Client: The target is a YCII-related domain-containing protein: MPQYIVICRMQDPLDPELQRKRAELRPAHIEGASKLQAEGKLLLGGMVQDEAGNPAGSGCICNFDNEAALWEWLDNDPWMLGGVWHSVEVIPFKVAEHYLKH

The starting nanobody, numbered sequentially rather than by an antibody scheme, is: QVQLVESGGGSVQAGGSLRLSCAASGRTTSLRMMAWFRQAPGKERENVAVIRRNGDITYYAESVKGRFTISRDNAKNTVYLQMNSLKPEDTAVYYCAANRIYIHYENDEEEIAYWGQGTQVTVSS

Computed backbone of the complex, before any changes:
């Protein structure tokens, strides 16, 4: 199954209205992310931070059948729909075998 | 390492149509989106439309909705802008744009990595 690094960034992490919207939509985002984790699609997820430690976006390592399936998730995430995610970088990836030996 | 070449510009009467093309060459498989921008005389360059590599259209400027259609032919590495019901206000230099990073909704010109040289569109009353 293809793997990806995905990095989503906020346009302006210093905008207090954008931070409020991010926080407001976060429970719905977490619900969706928990479902993906349970399905084995989300391997690792986290908050991208600016240099001061403020929320500035999201990062993940994930599995999807293809990039189209990945974009179906991204397009329906509450943070995408709400404009919290401004830019999206998708990097084809392969987890090193060492980390698969658990 | 990506080059973009626009064609199809010209002069047309109001109410007419034009189809712009943008051929991409070089390392095009890394591109995640392509877009059209335009710059009218004395104005800032503005985003007209955005299309992702998979063909999803994610943005049209309000001033062109219902009249302009962005599309792509991946086999030819070419993106198109079909412009119908043209108005004098559509007179501008039209630029093809591309990025390796997808920028959601309206893009600012500072966010774009690759630009074409531009093609002039002139719409007469």

Consultant: Every structure and every effect on binding discussed here is a computed prediction, not a measurement.

Client: Compared with the starting design, does the mutant with I101V and E111R bind better?

Consultant: No, predicted binding declines sharply. Originally, the binder's Ile101 rests against target Glu89, while its Glu111 touches and hydrogen-bonds to target His86. The mutant cannot be placed reliably on the target, and this pair alone cannot show how the blame divides.

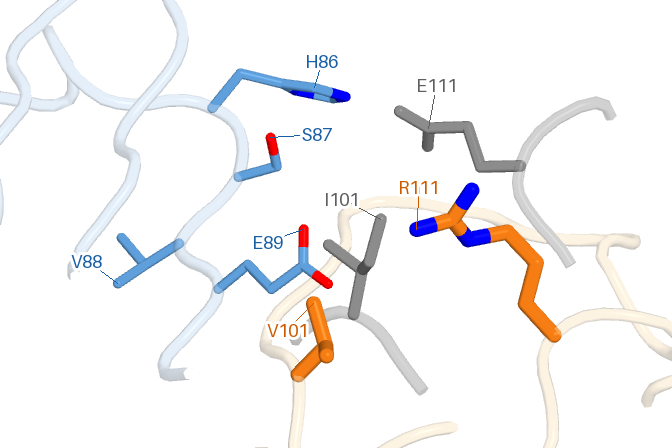
I101V and E111R near target His86 to Glu89, with old side chains gray, new ones orange and target residues blue. In every panel, a dashed line is a polar contact in that particular model; the discussion ignores those that don't recur across predictions.

Client: What's the likely effect of I101T alone?

Consultant: Likely a large loss in binding. Threonine branches like isoleucine but is smaller and more polar, so it may offer too little hydrocarbon surface to target Glu89. That is an inference, since the mutant has no dependable bound structure.

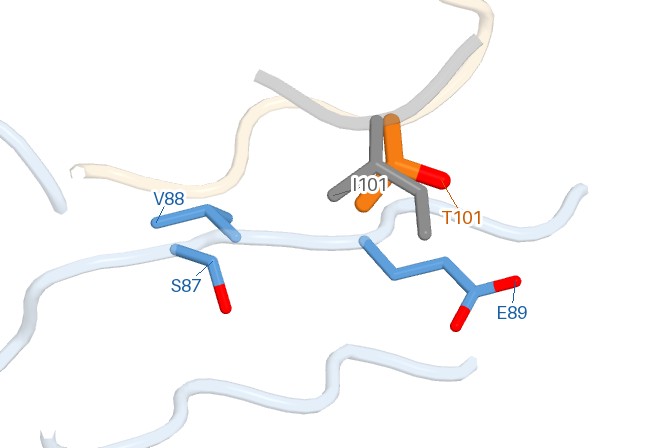
I101T overlaid on the earlier design's pose, beside target Ser87, Val88 and Glu89.

Client: Is binding increased, decreased or unchanged by Y102T?

Consultant: Greatly decreased, in the prediction. The binder's Tyr102 lies against target Trp71 and Val88, and shares a backbone hydrogen bond with the latter. Threonine could in principle keep that bond, yet no convincing complex emerges, which suggests that the ring's packing matters.

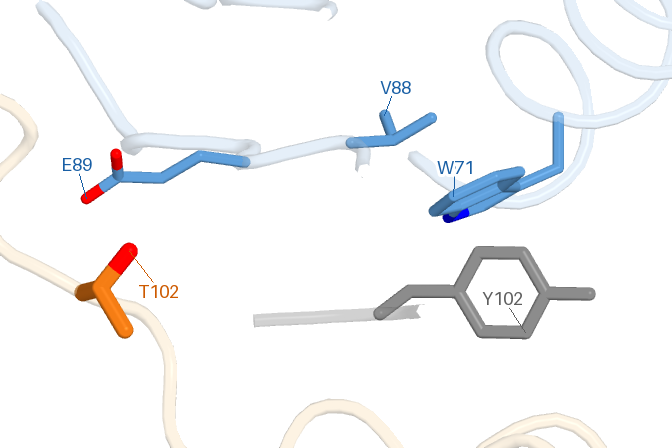
Y102T overlaid on the earlier design's pose, beside target Trp71, Val88 and Glu89.

Client: Is the Y102R mutant a weaker or stronger partner?

Consultant: Much weaker, it appears from the prediction, again with no settled placement. Arginine is large, but flexible and charged. Taken with threonine, it implies that the surface at target Trp71 and Val88 prefers an aromatic ring to mere bulk.

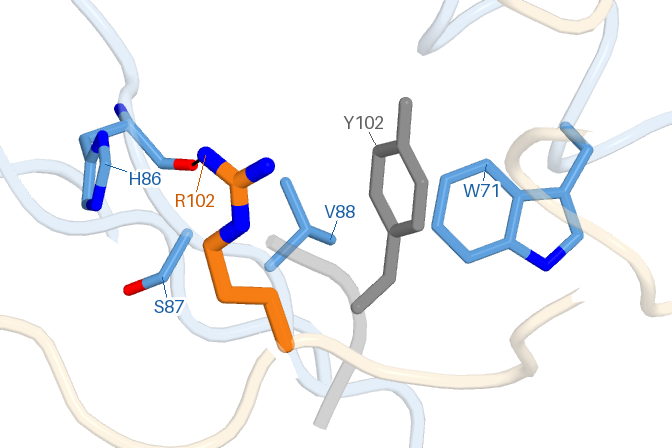
Y102R with target Trp71, His86, Ser87 and Val88.

Client: Does D56T improve on the starting design?

Consultant: No, predicted binding falls steeply. The binder's Asp56 sits in CDR2 near target Asp75, so removing one of two neighbouring negative charges might seem helpful. Instead, the binding arrangement becomes uncertain. The contacts don't explain this loss.

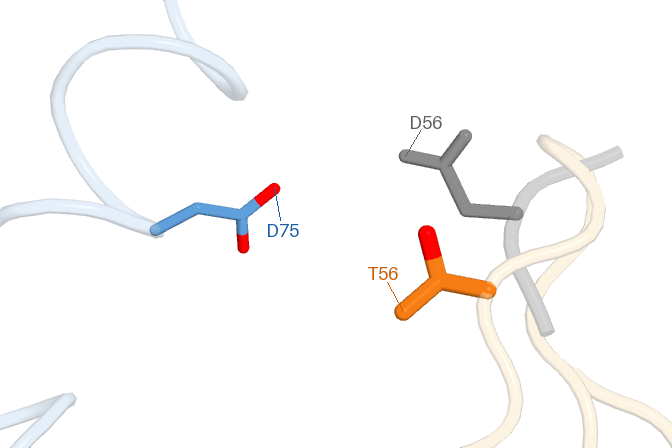
D56T beside target Asp75.

Client: What is H104P likely to do?

Consultant: A large loss in binding is expected. The binder's His104 touches target Met80 and His86, pairing backbone to backbone with the latter. Proline lacks an amide hydrogen and restricts the chain, which could disrupt that pairing, though there is no trustworthy structure to check. The starting design remains the best so far.

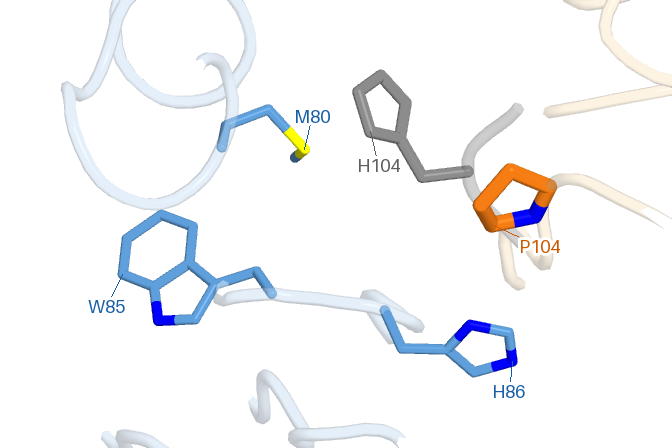
H104P with target Met80, Trp85 and His86.

Client: How would you classify the effect of N54Y on binding?

Consultant: Increased, by prediction. The binder's Asn54, in CDR2, has no lasting contact with the target, whereas tyrosine reaches Glu67 and Trp71 on a target helix. The broad ring probably covers surface that asparagine leaves unused. N54Y is carried forward.

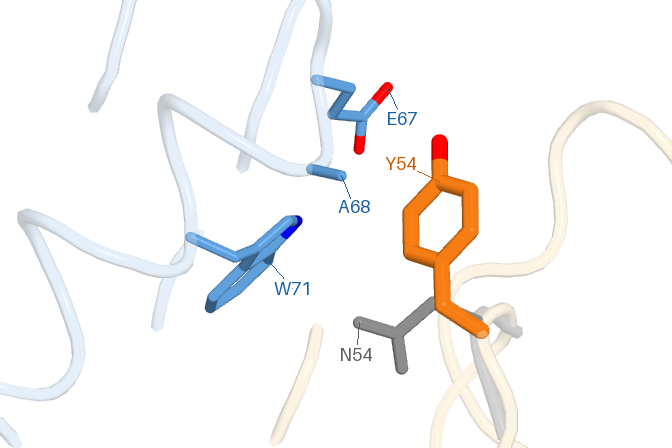
N54Y with target Glu67, Ala68 and Trp71.

Client: Does adding R32K make a weaker or stronger partner?

Consultant: A far weaker one, as modelled. In CDR1, the binder's Arg32 forms a salt bridge with target Glu67 and a hydrogen bond to the backbone of target Val90. Lysine keeps only the bridge, suggesting that arginine's forked tip is needed to serve both partners. Binder Arg53 also loses its bridge to target Glu67, and a new bond from binder His104 to the target's Met80 backbone doesn't compensate.

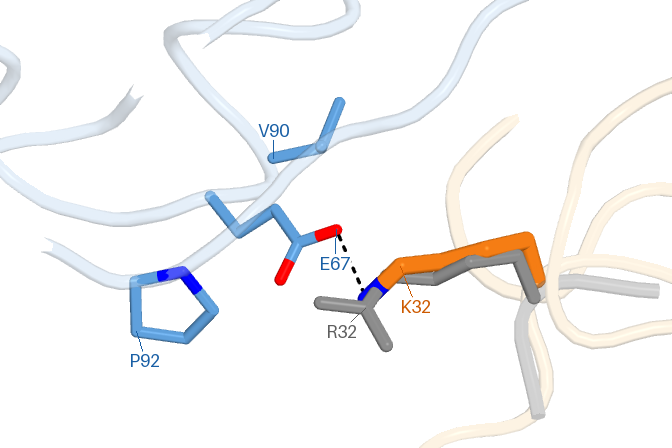
R32K with target Glu67, Val90 and Pro92.

Client: Against the best design so far, does E111D improve binding?

Consultant: No, computed binding declines. The binder's Glu111 hydrogen-bonds to target His86, but aspartate holds no stable contact. It has the same charge and is one carbon shorter, so reach seems to be the problem.

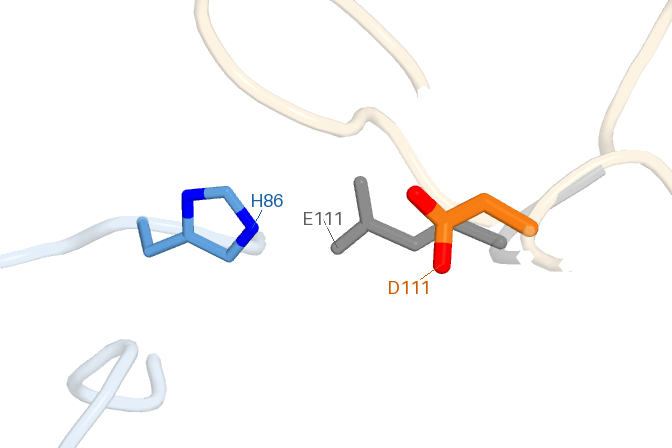
E111D beside target His86.

Client: What's the likely effect of I57K?

Consultant: Likely a gain in binding. The binder's Ile57 makes no consistent contact, while lysine settles against target Asp75. Positive charge plausibly suits that acidic spot, although no salt bridge appears. Binder Asp56 also ceases to crowd the same aspartate. The predicted gain comes despite binder Arg53 losing its bridge to target Glu67, and binder Tyr102 its packing against target Val88. I57K is kept alongside N54Y.

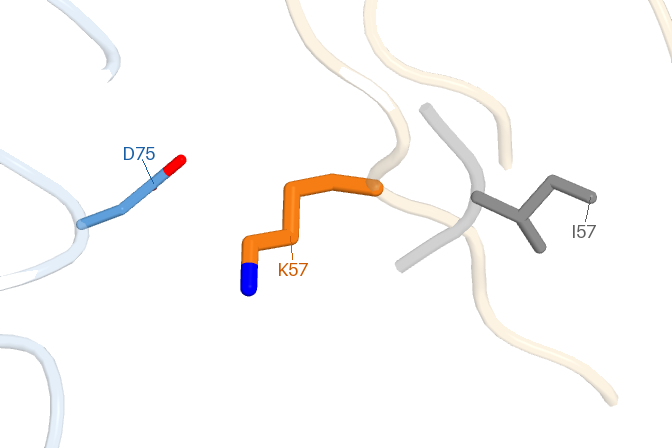
I57K beside target Asp75.

Client: With H104N and E110S together, is binding increased, decreased or unchanged?

Consultant: Increased, according to the prediction. The binder's Asn104 gives up histidine's packing against target Met80 but hydrogen-bonds to the target backbone at Met80 and Trp85. It also leans on target His86 and keeps the backbone pairing there. A compact amide seems well suited to these backbone groups. Binder position 110 has no persistent contact before or after, but neither substitution is tested alone, so neither gets sole credit. Both are carried forward.

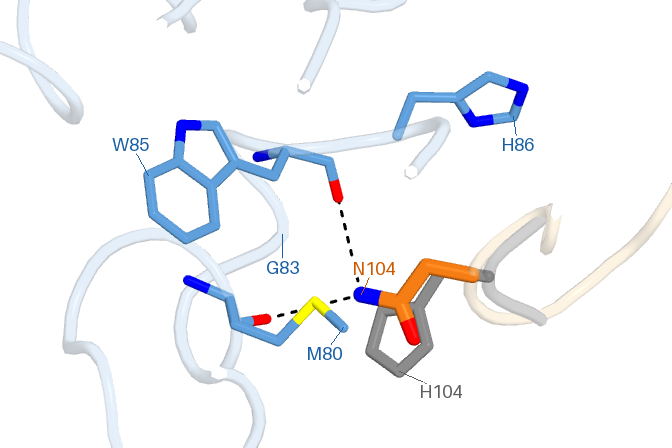
H104N with target Met80, Gly83, Trp85 and His86.

Client: Is the K57Y mutant a weaker or stronger partner?

Consultant: Weaker, the prediction suggests. In the best design so far, binder Lys57 only grazes target Asp75, and tyrosine finds no regular partner. Binder residues 32, 102 and 104 gain some packing, without making up the difference. Lysine may help through electrostatic attraction, which needs no close fit.

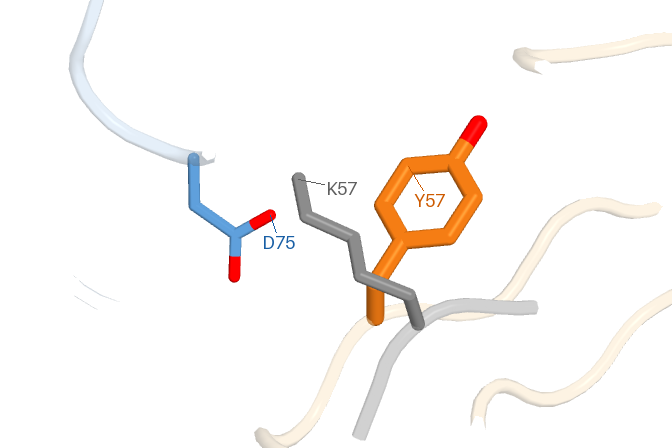
K57Y beside target Asp75.

Client: Does E111H bind better than the best design so far?

Consultant: No, modelled binding drops heavily. Histidine loses both the hydrogen bond and the packing that binder Glu111 has with target His86. Binder Tyr105 also loses its bond to the backbone of target Leu81. Together with the aspartate result, this suggests that glutamate's length and its acidic tip both count.

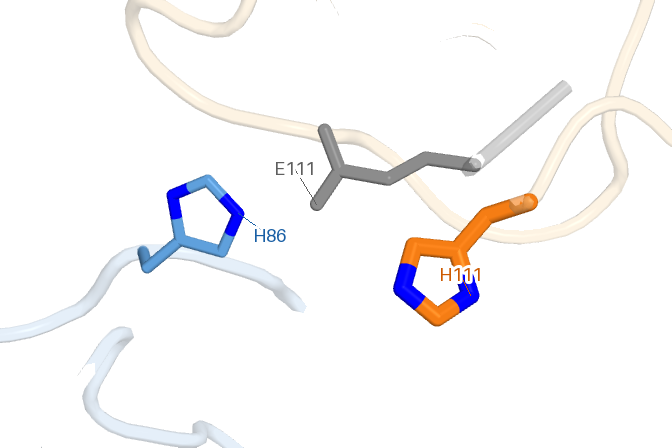
E111H beside target His86.

Client: What are Y54R and N104Q likely to do together?

Consultant: A loss in binding is predicted. The binder's Tyr54 now covers target Glu67, Ala68 and Trp71, and arginine retains only the alanine contact. Binder Gln104 preserves asparagine's hydrogen bonds but shifts its packing from target His86 to Met80. Nearby, binder Ile103 parts from target Ser87, and binder Tyr105 loses its bond to target Leu81. The missing ring, the longer amide or both could be responsible.

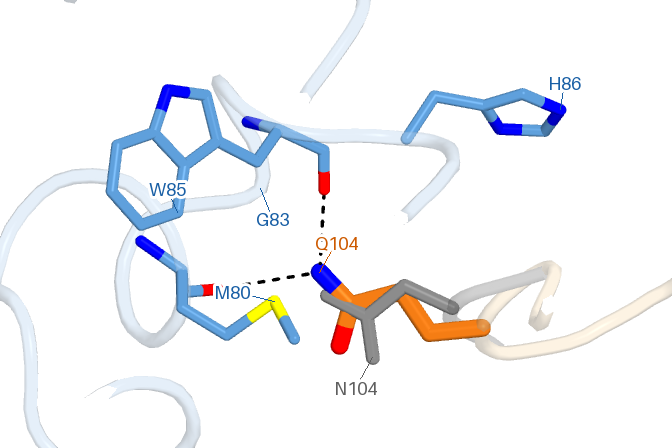
N104Q with target Met80, Gly83, Trp85 and His86.

Client: How would you classify I101D?

Consultant: Predicted binding is strongly decreased. Aspartate still touches target Glu89, as binder Ile101 does, but places one negative charge beside another. Repulsion is a plausible cost, and extra packing by binder Arg32 and Tyr102 doesn't offset it. Since neutral threonine also fares badly here, losing nonpolar bulk probably matters too.

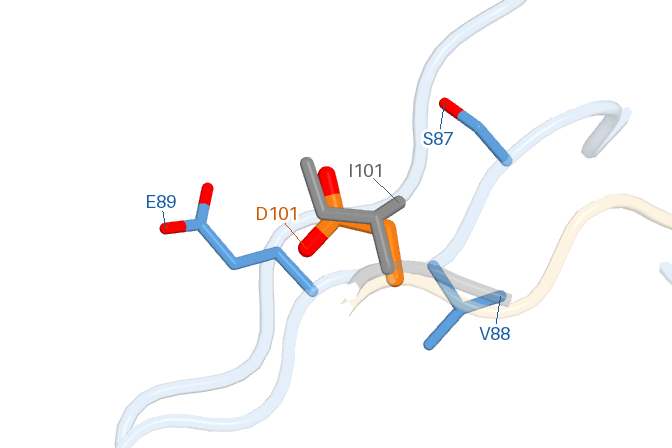
I101D with target Ser87, Val88 and Glu89.

Client: Is the mutant with R32G and I103G a weaker or stronger partner?

Consultant: Far weaker, as computed, and its position on the target is unresolved. The binder loses the arginine that links target Glu67 and Val90, and the isoleucine that lies over target His86 and Ser87. Glycine may also loosen both loops. Position 32 is already sensitive by itself, but the share due to I103G is unknown.

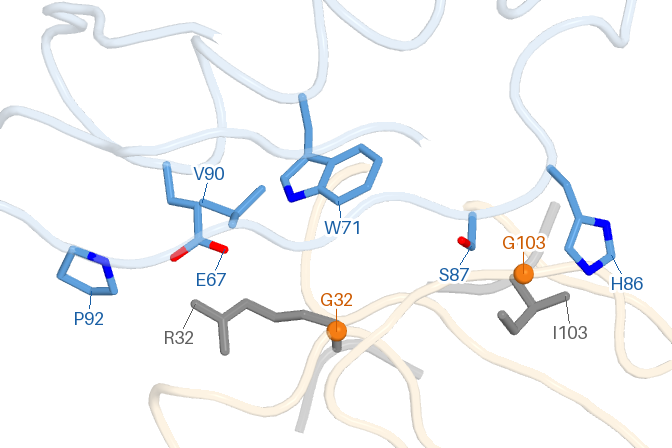
R32G and I103G with target residues including Glu67, His86, Ser87 and Val90.

Client: Does R52Y improve on the best design so far?

Consultant: No, predicted binding declines. The binder's Arg52 lies against target Trp71 and forms a salt bridge with target Asp75, and tyrosine maintains neither contact. Binder Tyr102 picks up contacts with target Asp75 and Val88, while binder Ile101 leaves target Glu89. Arginine seems to fit because its flat, charged tip can engage a ring and an acid at once.

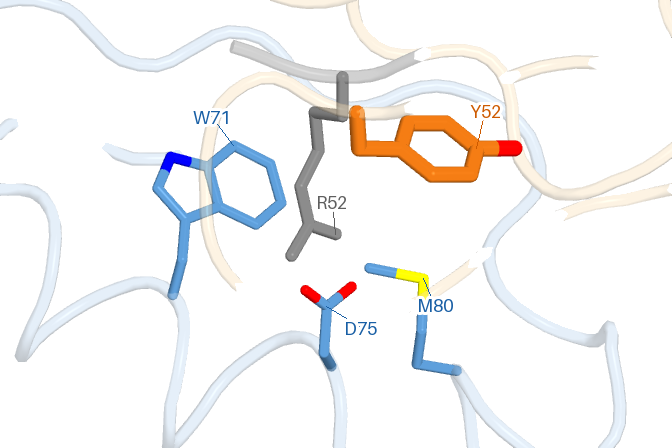
R52Y with target Trp71, Asp75 and Met80.

Client: What's the likely effect of R52D?

Consultant: Likely a severe loss in binding, with no reliable complex predicted. Aspartate removes the same arginine and would bring negative charge toward target Asp75. That reversal may explain why it costs more than tyrosine.

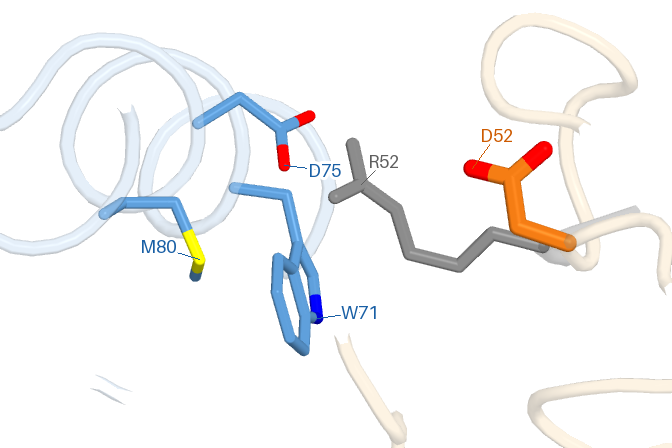
R52D with target Trp71, Asp75 and Met80.

Client: Which design is best overall?

Consultant: The one carrying N54Y, I57K, H104N and E110S. It is predicted to bind far better than the starting nanobody, with a confidently modelled interface. Its sequence is: QVQLVESGGGSVQAGGSLRLSCAASGRTTSLRMMAWFRQAPGKERENVAVIRRYGDKTYYAESVKGRFTISRDNAKNTVYLQMNSLKPEDTAVYYCAANRIYINYENDESEIAYWGQGTQVTVSS

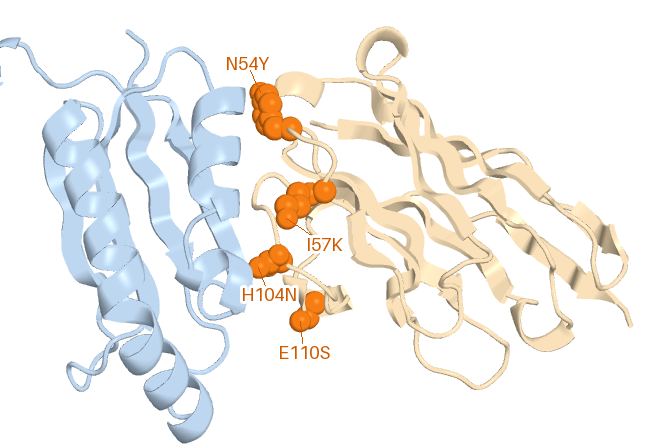
The whole final complex, with the target pale blue, the binder pale orange and side chains that differ from the start as orange spheres.

Client: What does this target want from a binder?

Consultant: At the target's helical patch of Glu67, Ala68, Trp71 and Asp75, the predictions favor positive charge and aromatic packing. That means arginines at binder positions 32 and 52, tyrosines at 54 and 102, and lysine on the fringe at 57.

Along the target strand from His86 to Glu89, they favor a CDR3 that pairs backbones through binder positions 102 and 104. Isoleucines at 101 and 103 supply packing, and glutamate at 111 reaches target His86. Binder Asn104, favored in combination with Ser110, joins binder Tyr105 in hydrogen-bonding to the neighbouring target backbone.

They disfavor acids at binder positions 52 and 101, proline at 104, losing the ring at 102, and even conservative swaps at 32 and 111. They also favor leaving binder Asp56 in place over changing it to threonine, although its contacts don't reveal why.